# Editing a minibinder against a HicB family antitoxin

The binder covers a patch where a strand of the target lies beside a helix, offering backbone for hydrogen bonding and a mix of hydrophobic and charged side chains. The target is a cyanobacterial HicB family antitoxin from a type II toxin-antitoxin system, possibly just one domain of it.

Target sequence: MLEYKGYTAEIEVDIQAGVLHGRVRDIQDVVTFEAETAAELERKFRRCIDVYLEFCQETQQEPNRPGLQPDSKTIALKATPDLCRAADHAGKSIDSWAQDVLSEAARRSLEPFA

Starting binder, 90 residues: PSIYEELKERADKEYEKNKEKNENGPFFINSKTEGDIVYVLIVLKPEALKEAIKVVKKEYPNYKLKKLYTIDTKDSGGYIDIFLELEKVN

Backbone model:
């Protein structure tokens, strides 16, 4: 996981472009960068953060910060017939099944290739 | 056919025009307005970042940054691409 000045980034391989695509996490603005190799990732990330902060400073815009992360928020899901059937098949309540599936998907989404 | 590609083509034409005169400067700025959004492509030598931002601020004083893309174009004579989406503040 890359970290710089309080920011972190997700990395994705863009097969068609042949590059590593990075996106700064947990901010509302969309801030991205590219690197051709894993060795360049940190340098490109630091540069993109420095560019973002310089722009905000020069334009008197408050930079988004990943200050308060999404904390223990409750989400509401509509229990569709398919979700109910999947939970029943797994022998779980809909709440338990949904929590397990979403937690696993979130965990996979947060893990880098490496 | 993306807006980035359209603005990049404009920047490339400016680069070729200035190359014949040996007058390529530290940055090129091209933009396109669509409603309340301005798309700005800055092609710059990294050391000219502050100067380029000041030009963008002067041209678009009532806009704020919503998206920033740093694009690697290493074979471009030391220039990098910064593509911005600015949104009008009202």
């Amino acid at each position: 996981m890359l970290e710089y000045k309080g920011y972190t980034a997700e990395i994705e391989v863009d097969i068609q472009a042949g590059v590593l695509h990075g996106r700064v996490r947990d901010i509302q603005d969309v801030v991205t960068f590219e690197a051709e190799t894993a060795a360049e990732l940190e340098r490109k990330f630091r540069r993109c953060i420095d560019v973002y902060l310089e722009f905000c400073q020069e334009t008197q815009q408050e930079p988004n910060r990943p200050g308060l992360q999404p904390d223990s928020k409750t989400i509401a899901l509509k229990a569709t017939p398919d979700l109910c059937r999947a939970a029943d098949h797994a022998g779980k309540s809909i709440d338990s099944w949904a929590q397990d599936v979403l937690s696993e998907a979130a965990r996979r989404s947060l893990e880098p290739f490496a | 056919p993306s807006i980035y590609e359209e603005l990049k083509e404009r920047a490339d034409k400016e680069y070729e025009k200035n190359k014949e005169k040996n007058e390529n400067g530290p940055f090129f700025i091209n933009s396109k307005t669509e409603g309340d959004i301005v798309y700005v492509l800055i092609v710059l030598k990294p050391e000219a970042l502050k100067e380029a931002i000041k030009v963008v601020k002067k041209e678009y004083p009532n806009y704020k940054l919503k998206k920033l893309y740093t694009i690697d174009t290493k074979d471009s004579g030391g220039y990098i691409d910064i593509f911005l989406e600015l949104e009008k503040v009202n």

The structures here are computer models, and the binding effects are predicted from them, with nothing measured.

At the start, the binder's third strand pairs with target Val30 and Thr32, while its second helix rests against target Val51, Glu54, Phe55 and Glu58. Each mutant is made from the best design so far, the incumbent, and compared with it. All edits are to the binder.

## Glu34Leu and Asp72Glu

What do Glu34Leu and Asp72Glu do to predicted affinity for the target? They raise it, and this mutant becomes the incumbent.

Binder position 34 makes no steady contact either way. Asp72 forms a salt bridge with target Lys44 but sits near the like charges of target Glu36 and Glu40. The longer Glu72 loses those close approaches, pairs with target Arg43 and hydrogen-bonds to Lys44 through backbone. Less repulsion may help, though the edits share the credit.

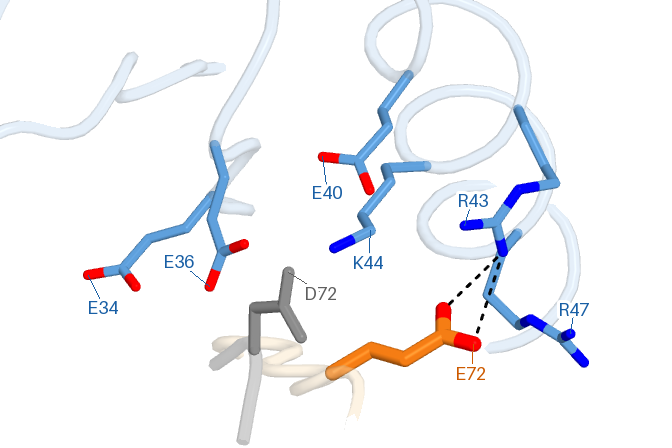
Asp72Glu, with the old side chain gray, the new one orange and target Glu34, Glu36, Glu40, Arg43, Lys44 and Arg47 blue. In every panel, a dashed line is a polar contact in that particular model; the discussion ignores those that don't recur across predictions.

## Tyr69Ala

Is the Tyr69Ala mutant a weaker or stronger partner for the target? Stronger, the prediction says, so the edit is carried forward.

On the third strand, Tyr69 lies against target His21, Thr32, Phe33 and Glu34, hydrogen-bonding to the last. Alanine only grazes Thr32. Lost contacts do not explain a gain; perhaps a small side chain lets the paired strands settle more comfortably.

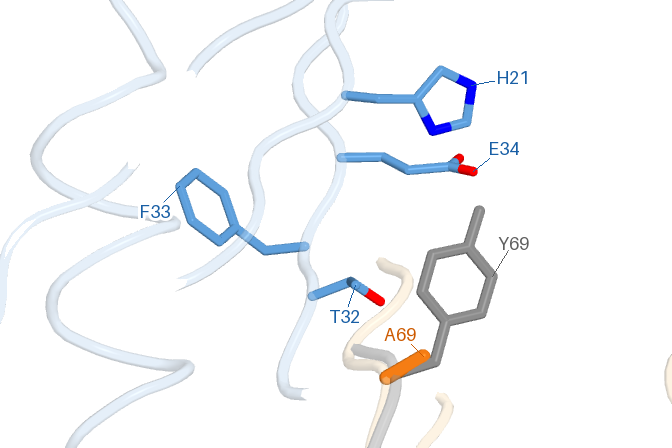
Tyr69Ala beside target His21, Thr32, Phe33 and Glu34.

## Lys67Arg, Ala69Glu and Ile82Phe

Would Lys67Arg, Ala69Glu and Ile82Phe tighten or loosen the modelled grip? They would loosen it greatly, so the incumbent stays.

The new side chains keep their predecessors' target neighbors: Val30, Thr32 and Val51, respectively. Binder Thr70, however, leaves target Cys48 and Val51 for Phe33. Added bulk may disturb the strand's seating, but no single edit can be blamed.

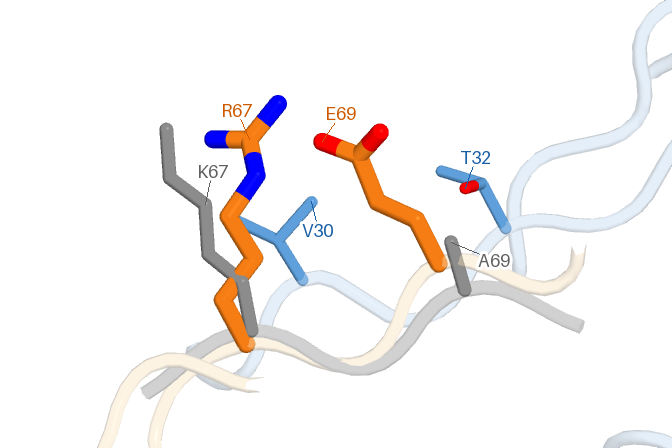
Lys67Arg and Ala69Glu near target Val30 and Thr32.

## Ile53Val, Thr70Val and Thr73Leu

Does the mutant with Ile53Val, Thr70Val and Thr73Leu weaken or strengthen the predicted association? It strengthens it and becomes the incumbent.

The binder shifts. Thr70 has a backbone hydrogen bond to target Thr32 and touches Cys48 and Val51. Val70 bonds to the backbone of both target Val30 and Thr32 and nestles against Val31, Cys48 and Tyr52. Swapping a hydroxyl for a methyl plausibly suits this hydrophobic spot.

In the helix, Val53 keeps target Phe55 and Glu58 and trades Glu54 for Thr59. Loop position 73, previously without steady contact, gains a backbone hydrogen bond to target Lys44. Any of the edits may contribute.

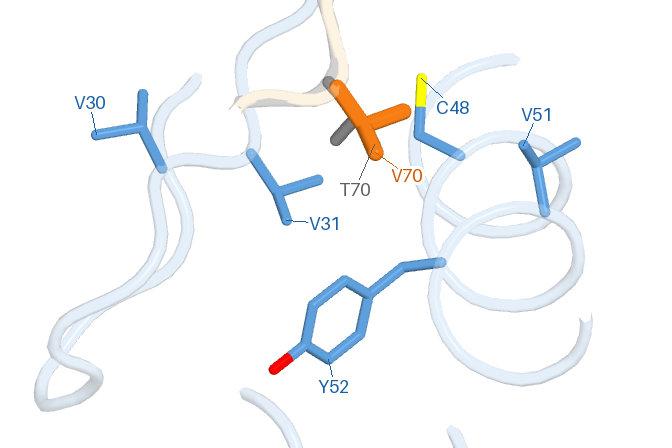
Thr70Val with target Val30, Val31, Cys48, Val51 and Tyr52, the old binder overlaid on the new pose.

## Leu73Phe

True or false: the Leu73Phe mutant is predicted to bind less tightly than the incumbent. False; binding is roughly equal, and Leu73 stays.

Both residues hydrogen-bond to target Lys44 through backbone, which may be why the side chain matters little. A new contact between binder Lys74 and target Glu34 brings no evident gain.

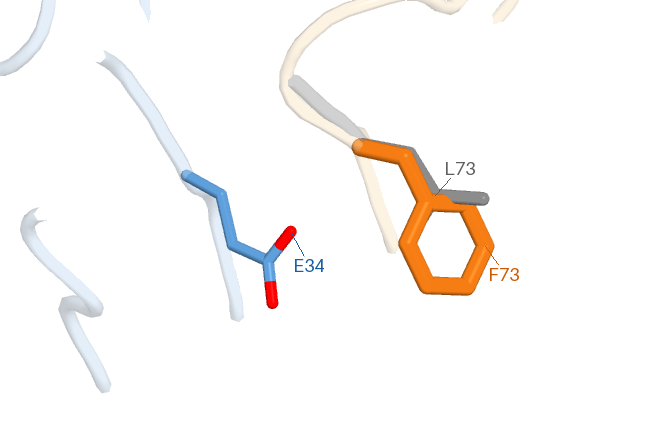
Leu73Phe near target Glu34.

## Val53Ile and Val70Leu

Do Val53Ile and Val70Leu strengthen or weaken the modelled complex? They weaken it, and neither is kept.

Ile53 returns to target Glu54 and leaves Thr59. Leu70 gives up target Val31, Tyr52 and the backbone bond to Val30, reaching Phe33 and Arg47 as the binder shifts. Poorer strand pairing is a plausible cause, though this mutant cannot separate the edits.

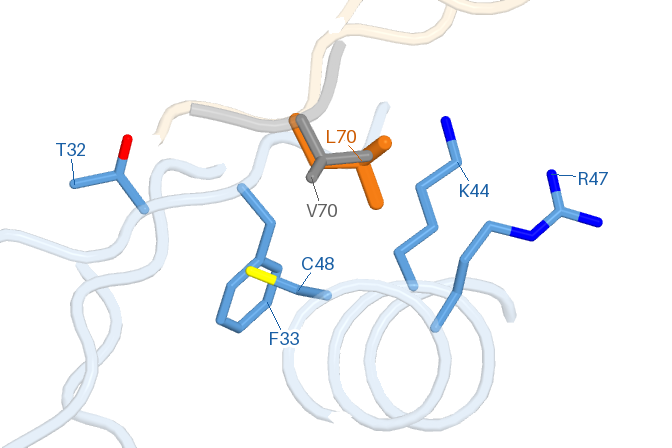
Val70Leu with target Thr32, Phe33, Lys44, Arg47 and Cys48, the old binder overlaid on the new pose.

## Glu72Asp and Ile80Leu

What do Glu72Asp and Ile80Leu do to computed affinity? Nothing meaningful, so the incumbent stands.

In the incumbent, Glu72 pairs with the backbone of target Thr32 and Glu34 and forms a salt bridge with Arg47. Asp72 keeps these and adds a bridge to target Lys44. On the fourth strand, Leu80 adds target Cys48 to Arg47 and Val51. Binder Lys74 loses its backbone bond to Lys44, so gains and losses may cancel.

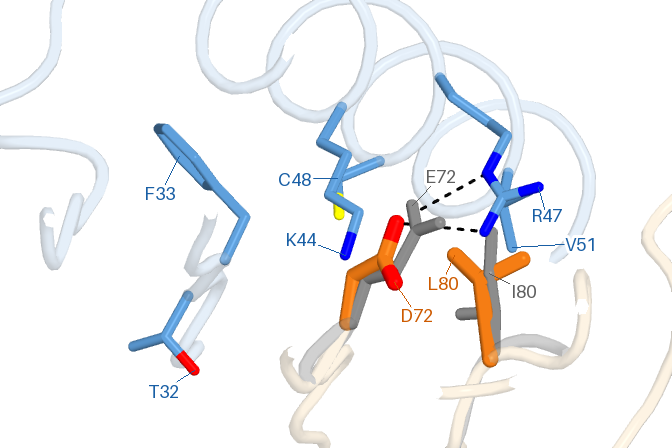
Glu72Asp and Ile80Leu with target Thr32, Phe33, Lys44, Arg47, Cys48 and Val51.

## Lys57Gln and Leu65Phe

Is the mutant with Lys57Gln and Leu65Phe a weaker or stronger partner? Apparently neither, by prediction, and it is set aside.

Helix residue Lys57 hydrogen-bonds to target Gln60 and the backbone of Glu58; the shorter glutamine loses both bonds. On the third strand, Phe65 adds target Phe55 and Thr59 to leucine's contact with Gln61. Extra packing may offset the lost polar contacts.

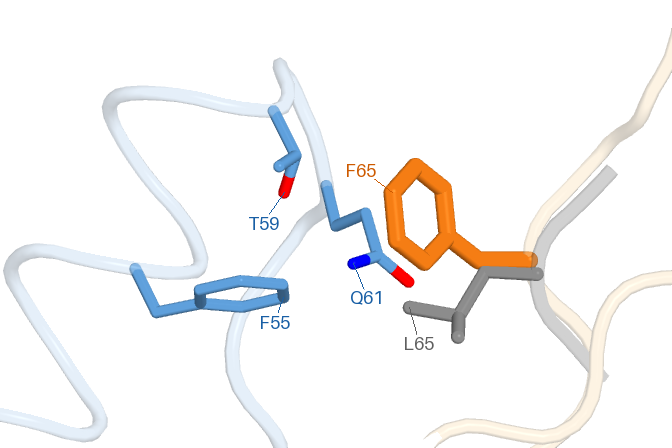
Leu65Phe beside target Phe55, Thr59 and Gln61.

## Glu72Asp

Would Glu72Asp by itself tighten or loosen the predicted grip? It would loosen it, so Glu72 stays.

Asp72 forms salt bridges with target Lys44 and Arg47, but this time loses the backbone pairing with Thr32 and Glu34. The shorter acid may struggle to satisfy both at once. It manages alongside Ile80Leu, which suggests that its fit depends on its neighbors.

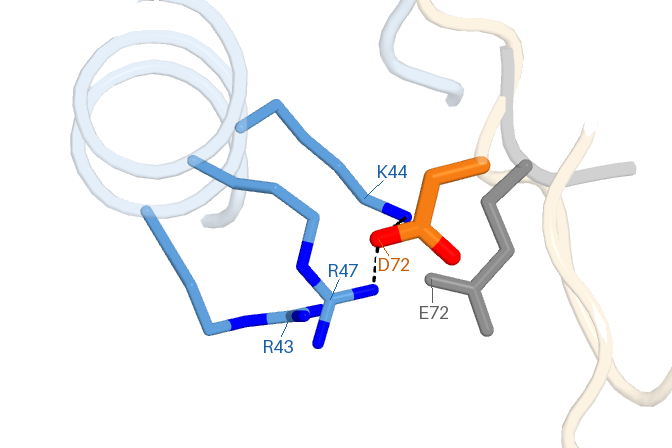
Glu72Asp with target Arg43, Lys44 and Arg47, the old binder overlaid on the new pose.

## Ala69Ile

Does the Ala69Ile mutant weaken or strengthen the modelled association? It weakens it sharply and is dropped.

Ala69 now rests on target Val30, whereas isoleucine merely brushes Thr32. The binder shifts, and its Leu49 and Val53 lose target Phe55 and Thr59, respectively. A branched side chain seems too large for the incumbent's arrangement.

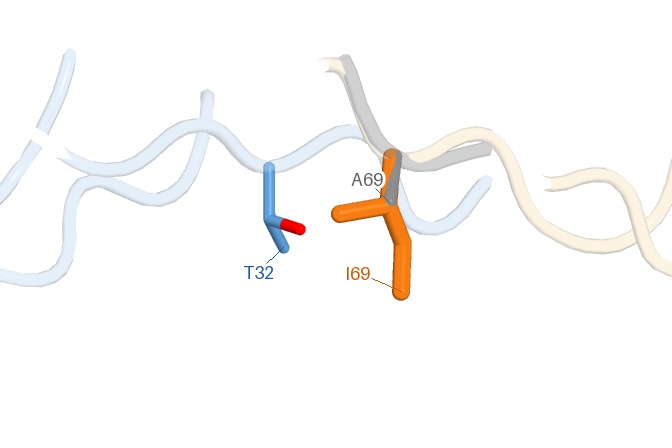
Ala69Ile near target Thr32, the old binder overlaid on the new pose.

## Val70Asn

True or false: the Val70Asn mutant is expected to bind less tightly than the incumbent. True, by a wide margin, so valine stays.

Asn70 loses valine's backbone bonds and hydrophobic packing, scarcely reaching target Val30. The strand slips out of register, with binder Ile71 and Leu73 now pairing with target Val30 and Thr32. A polar amide is probably a poor anchor here.

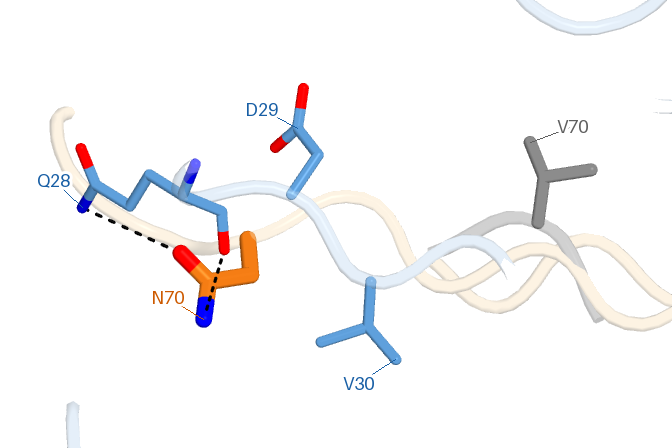
Val70Asn with target Gln28, Asp29 and Val30, the old binder overlaid on the new pose.

## Leu49His and Lys57Thr

Do Leu49His and Lys57Thr strengthen or weaken the predicted complex? They weaken it, and both are discarded.

Both sit in the second helix. Leu49 touches target Glu54 and Phe55, while the more polar histidine exchanges Phe55 for Glu58. Thr57 keeps none of lysine's contacts with target Glu58, Thr59 and Gln60. Either loss could be responsible.

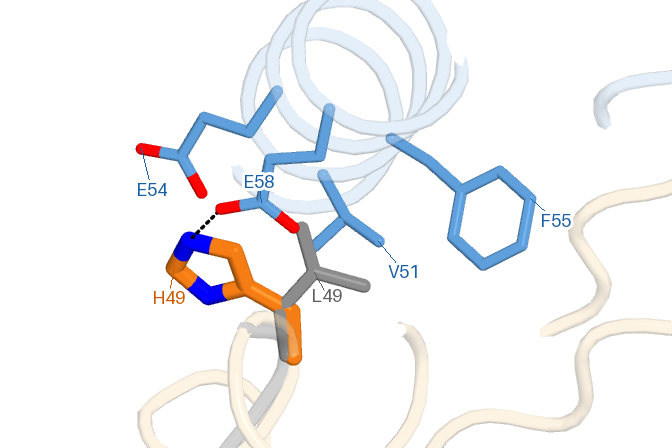
Leu49His with target Val51, Glu54, Phe55 and Glu58.

## Ala69Ser and Leu84Phe

What do Ala69Ser and Leu84Phe do to predicted affinity? They lower it substantially, leaving the incumbent in place.

Ser69 abandons target Val30 and hydrogen-bonds to Thr32. On the fourth strand, Phe84 touches target Phe55 as leucine does. The binder shifts much as with Ala69Ile, but either the new hydroxyl or the larger ring might drive that.

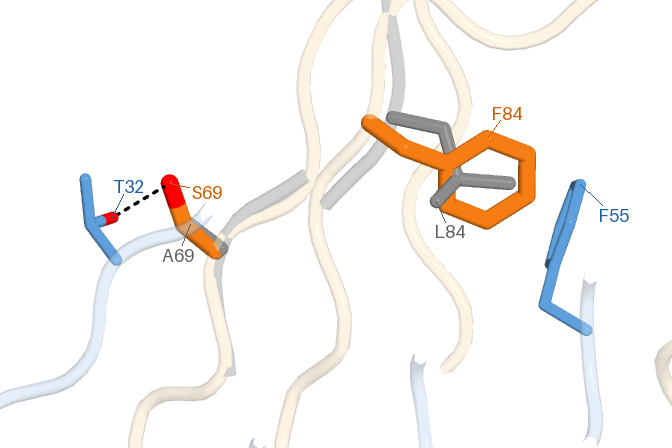
Ala69Ser and Leu84Phe with target Thr32 and Phe55, the old binder overlaid on the new pose.

## Ile71Thr and Glu72Arg

Is the mutant with Ile71Thr and Glu72Arg a weaker or stronger partner? Much weaker, the model suggests, and it goes no further.

Binder position 71 only skims the target either way. Arg72 loses the salt bridge to target Arg47 and the pairing with Thr32 and Glu34, and the pose shifts. A positive charge near target Lys44 and Arg47 is the likelier culprit, though it is not tested alone.

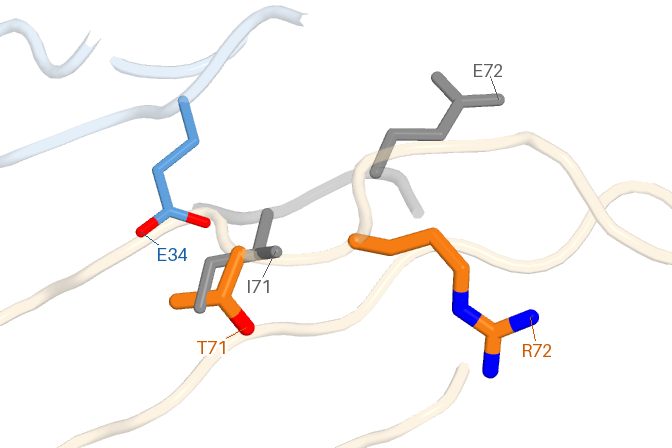
Glu72Arg and Ile71Thr near target Glu34, the old binder overlaid on the new pose.

## Leu84Val

Would Leu84Val tighten or loosen the computed grip? Neither, likely, so Leu84 remains.

Valine still reaches target Phe55, and binder Leu49 picks up target Val51 and Glu58. A smaller hydrophobic side chain appears sufficient here.

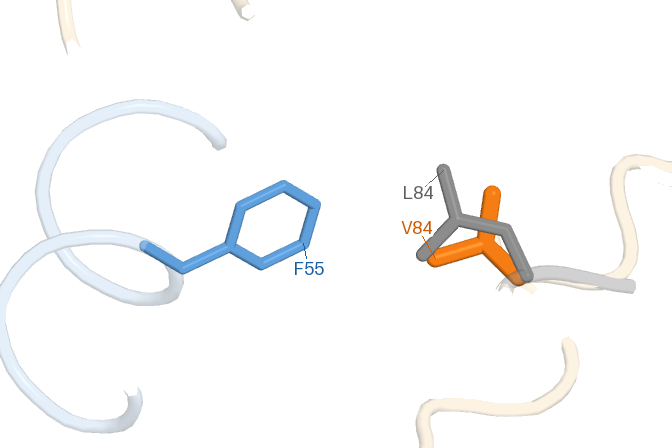
Leu84Val beside target Phe55.

## Val70Leu

Does the Val70Leu mutant weaken or strengthen the predicted association? It weakens it and is not adopted.

Without Val53Ile, leucine still loses target Val31, Tyr52 and the backbone bond to Val30, lying against Arg47 and Cys48 in a shifted pose. This edit is thus enough to do harm, probably because leucine is too long for valine's niche.

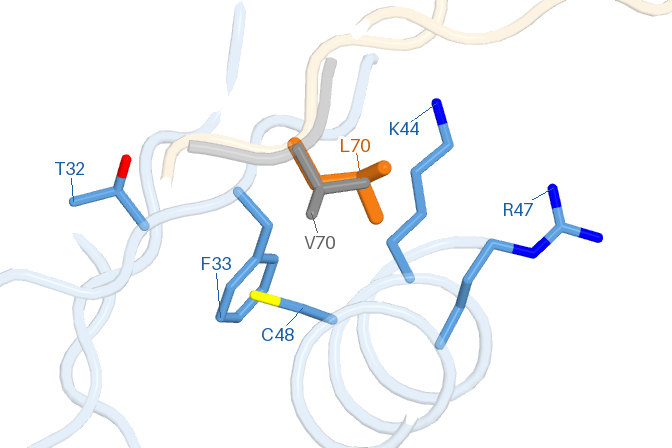
Val70Leu with target Thr32, Phe33, Lys44, Arg47 and Cys48, the old binder overlaid on the new pose.

## Val70Tyr

True or false: the Val70Tyr mutant binds less tightly than the incumbent in the model. True, and Val70 is retained.

Tyrosine spreads across target Phe33, Lys44, Arg47, Cys48 and Val51 and hydrogen-bonds to Arg47. Yet the binder shifts, and the same contacts go as with leucine. Broader contact apparently cannot replace a compact fit.

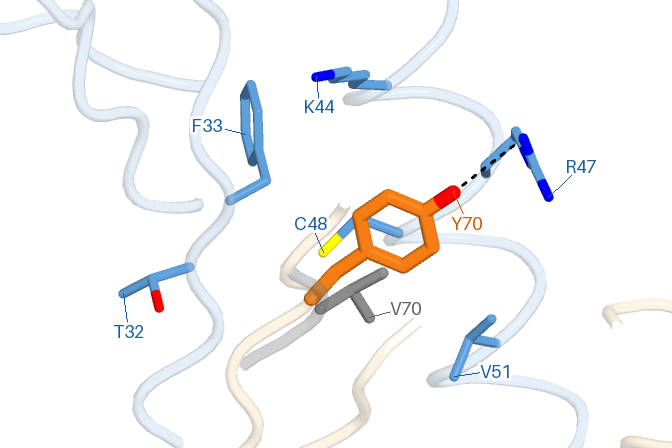
Val70Tyr with target Thr32, Phe33, Lys44, Arg47, Cys48 and Val51, the old binder overlaid on the new pose.

## Leu68Pro, Ala69Glu and Val70Leu

Do Leu68Pro, Ala69Glu and Val70Leu strengthen or weaken the modelled complex? They weaken it severely, and none is kept.

Proline has no backbone amide hydrogen to donate, and Pro68 loses leucine's bond to target Val30 along with its packing on Tyr52 and Phe55. Glu69 bonds to Val30 instead, while Leu70 loses its backbone pairing. The strand looks disrupted, with the blame undivided.

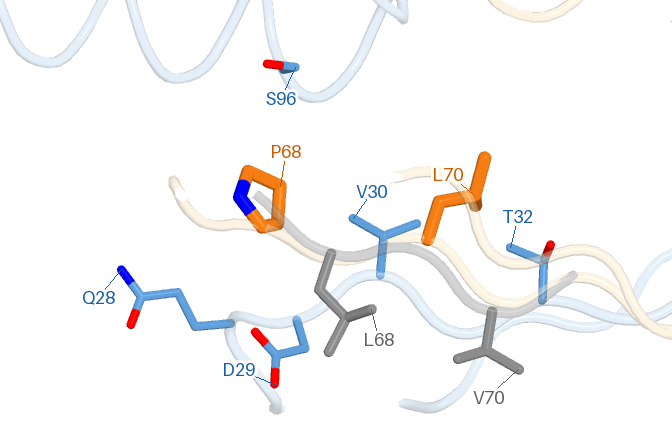
Val70Leu and Leu68Pro with target Gln28, Asp29, Val30, Thr32 and Ser96, the old binder overlaid on the new pose.

## Leu68Val

What does Leu68Val do to expected affinity? Nothing meaningful; the incumbent holds.

Valine loses target Asp29 and Tyr52 but keeps Phe55 and the backbone bond to Val30, and binder Leu65 also reaches Phe55. The retained contacts may be the ones that matter most.

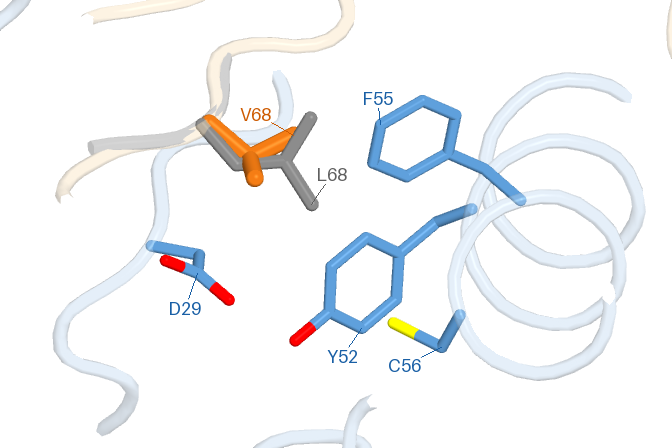
Leu68Val with target Asp29, Tyr52, Phe55 and Cys56.

## The overall best design

The best design carries Glu34Leu, Ile53Val, Tyr69Ala, Thr70Val, Asp72Glu and Thr73Leu. It is predicted to bind far better than the start, with a confidently modelled interface.

Final binder: PSIYEELKERADKEYEKNKEKNENGPFFINSKTLGDIVYVLIVLKPEALKEAVKVVKKEYPNYKLKKLAVIELKDSGGYIDIFLELEKVN

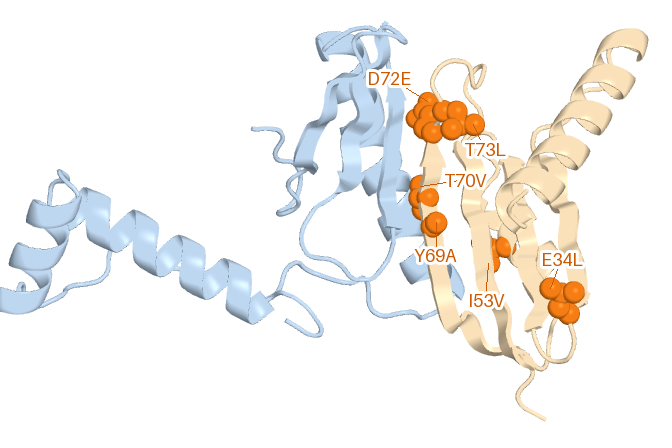
The whole final complex, with the target pale blue, the binder pale orange and side chains that differ from the start as orange spheres.

## What this target wants from a binder

The predictions favor a binder strand paired through positions 68, 70 and 72 with the backbone of target Val30, Thr32 and Glu34. Position 68 accepts leucine or valine, and position 69 does best as alanine. Position 70 favors compact, hydrophobic valine against target Val31, Cys48 and Tyr52. Position 72 favors an acid near target Lys44 and Arg47, with glutamate more dependable than aspartate.

Around the strand, the favored design covers target Val51 and Phe55 with nonpolar residues at binder positions 46, 49, 53, 80, 82 and 84, while its Lys57 hydrogen-bonds to the end of the target helix. Position 73 tolerates phenylalanine, and position 84 valine.

The predictions argue against bulk at 69 and against larger or polar replacements for Val70. Proline at 68, arginine at 72, serine at 69 and histidine at 49 also look risky, though each appears only with other edits. Above all, they disfavor gaining side-chain contacts at the cost of strand pairing.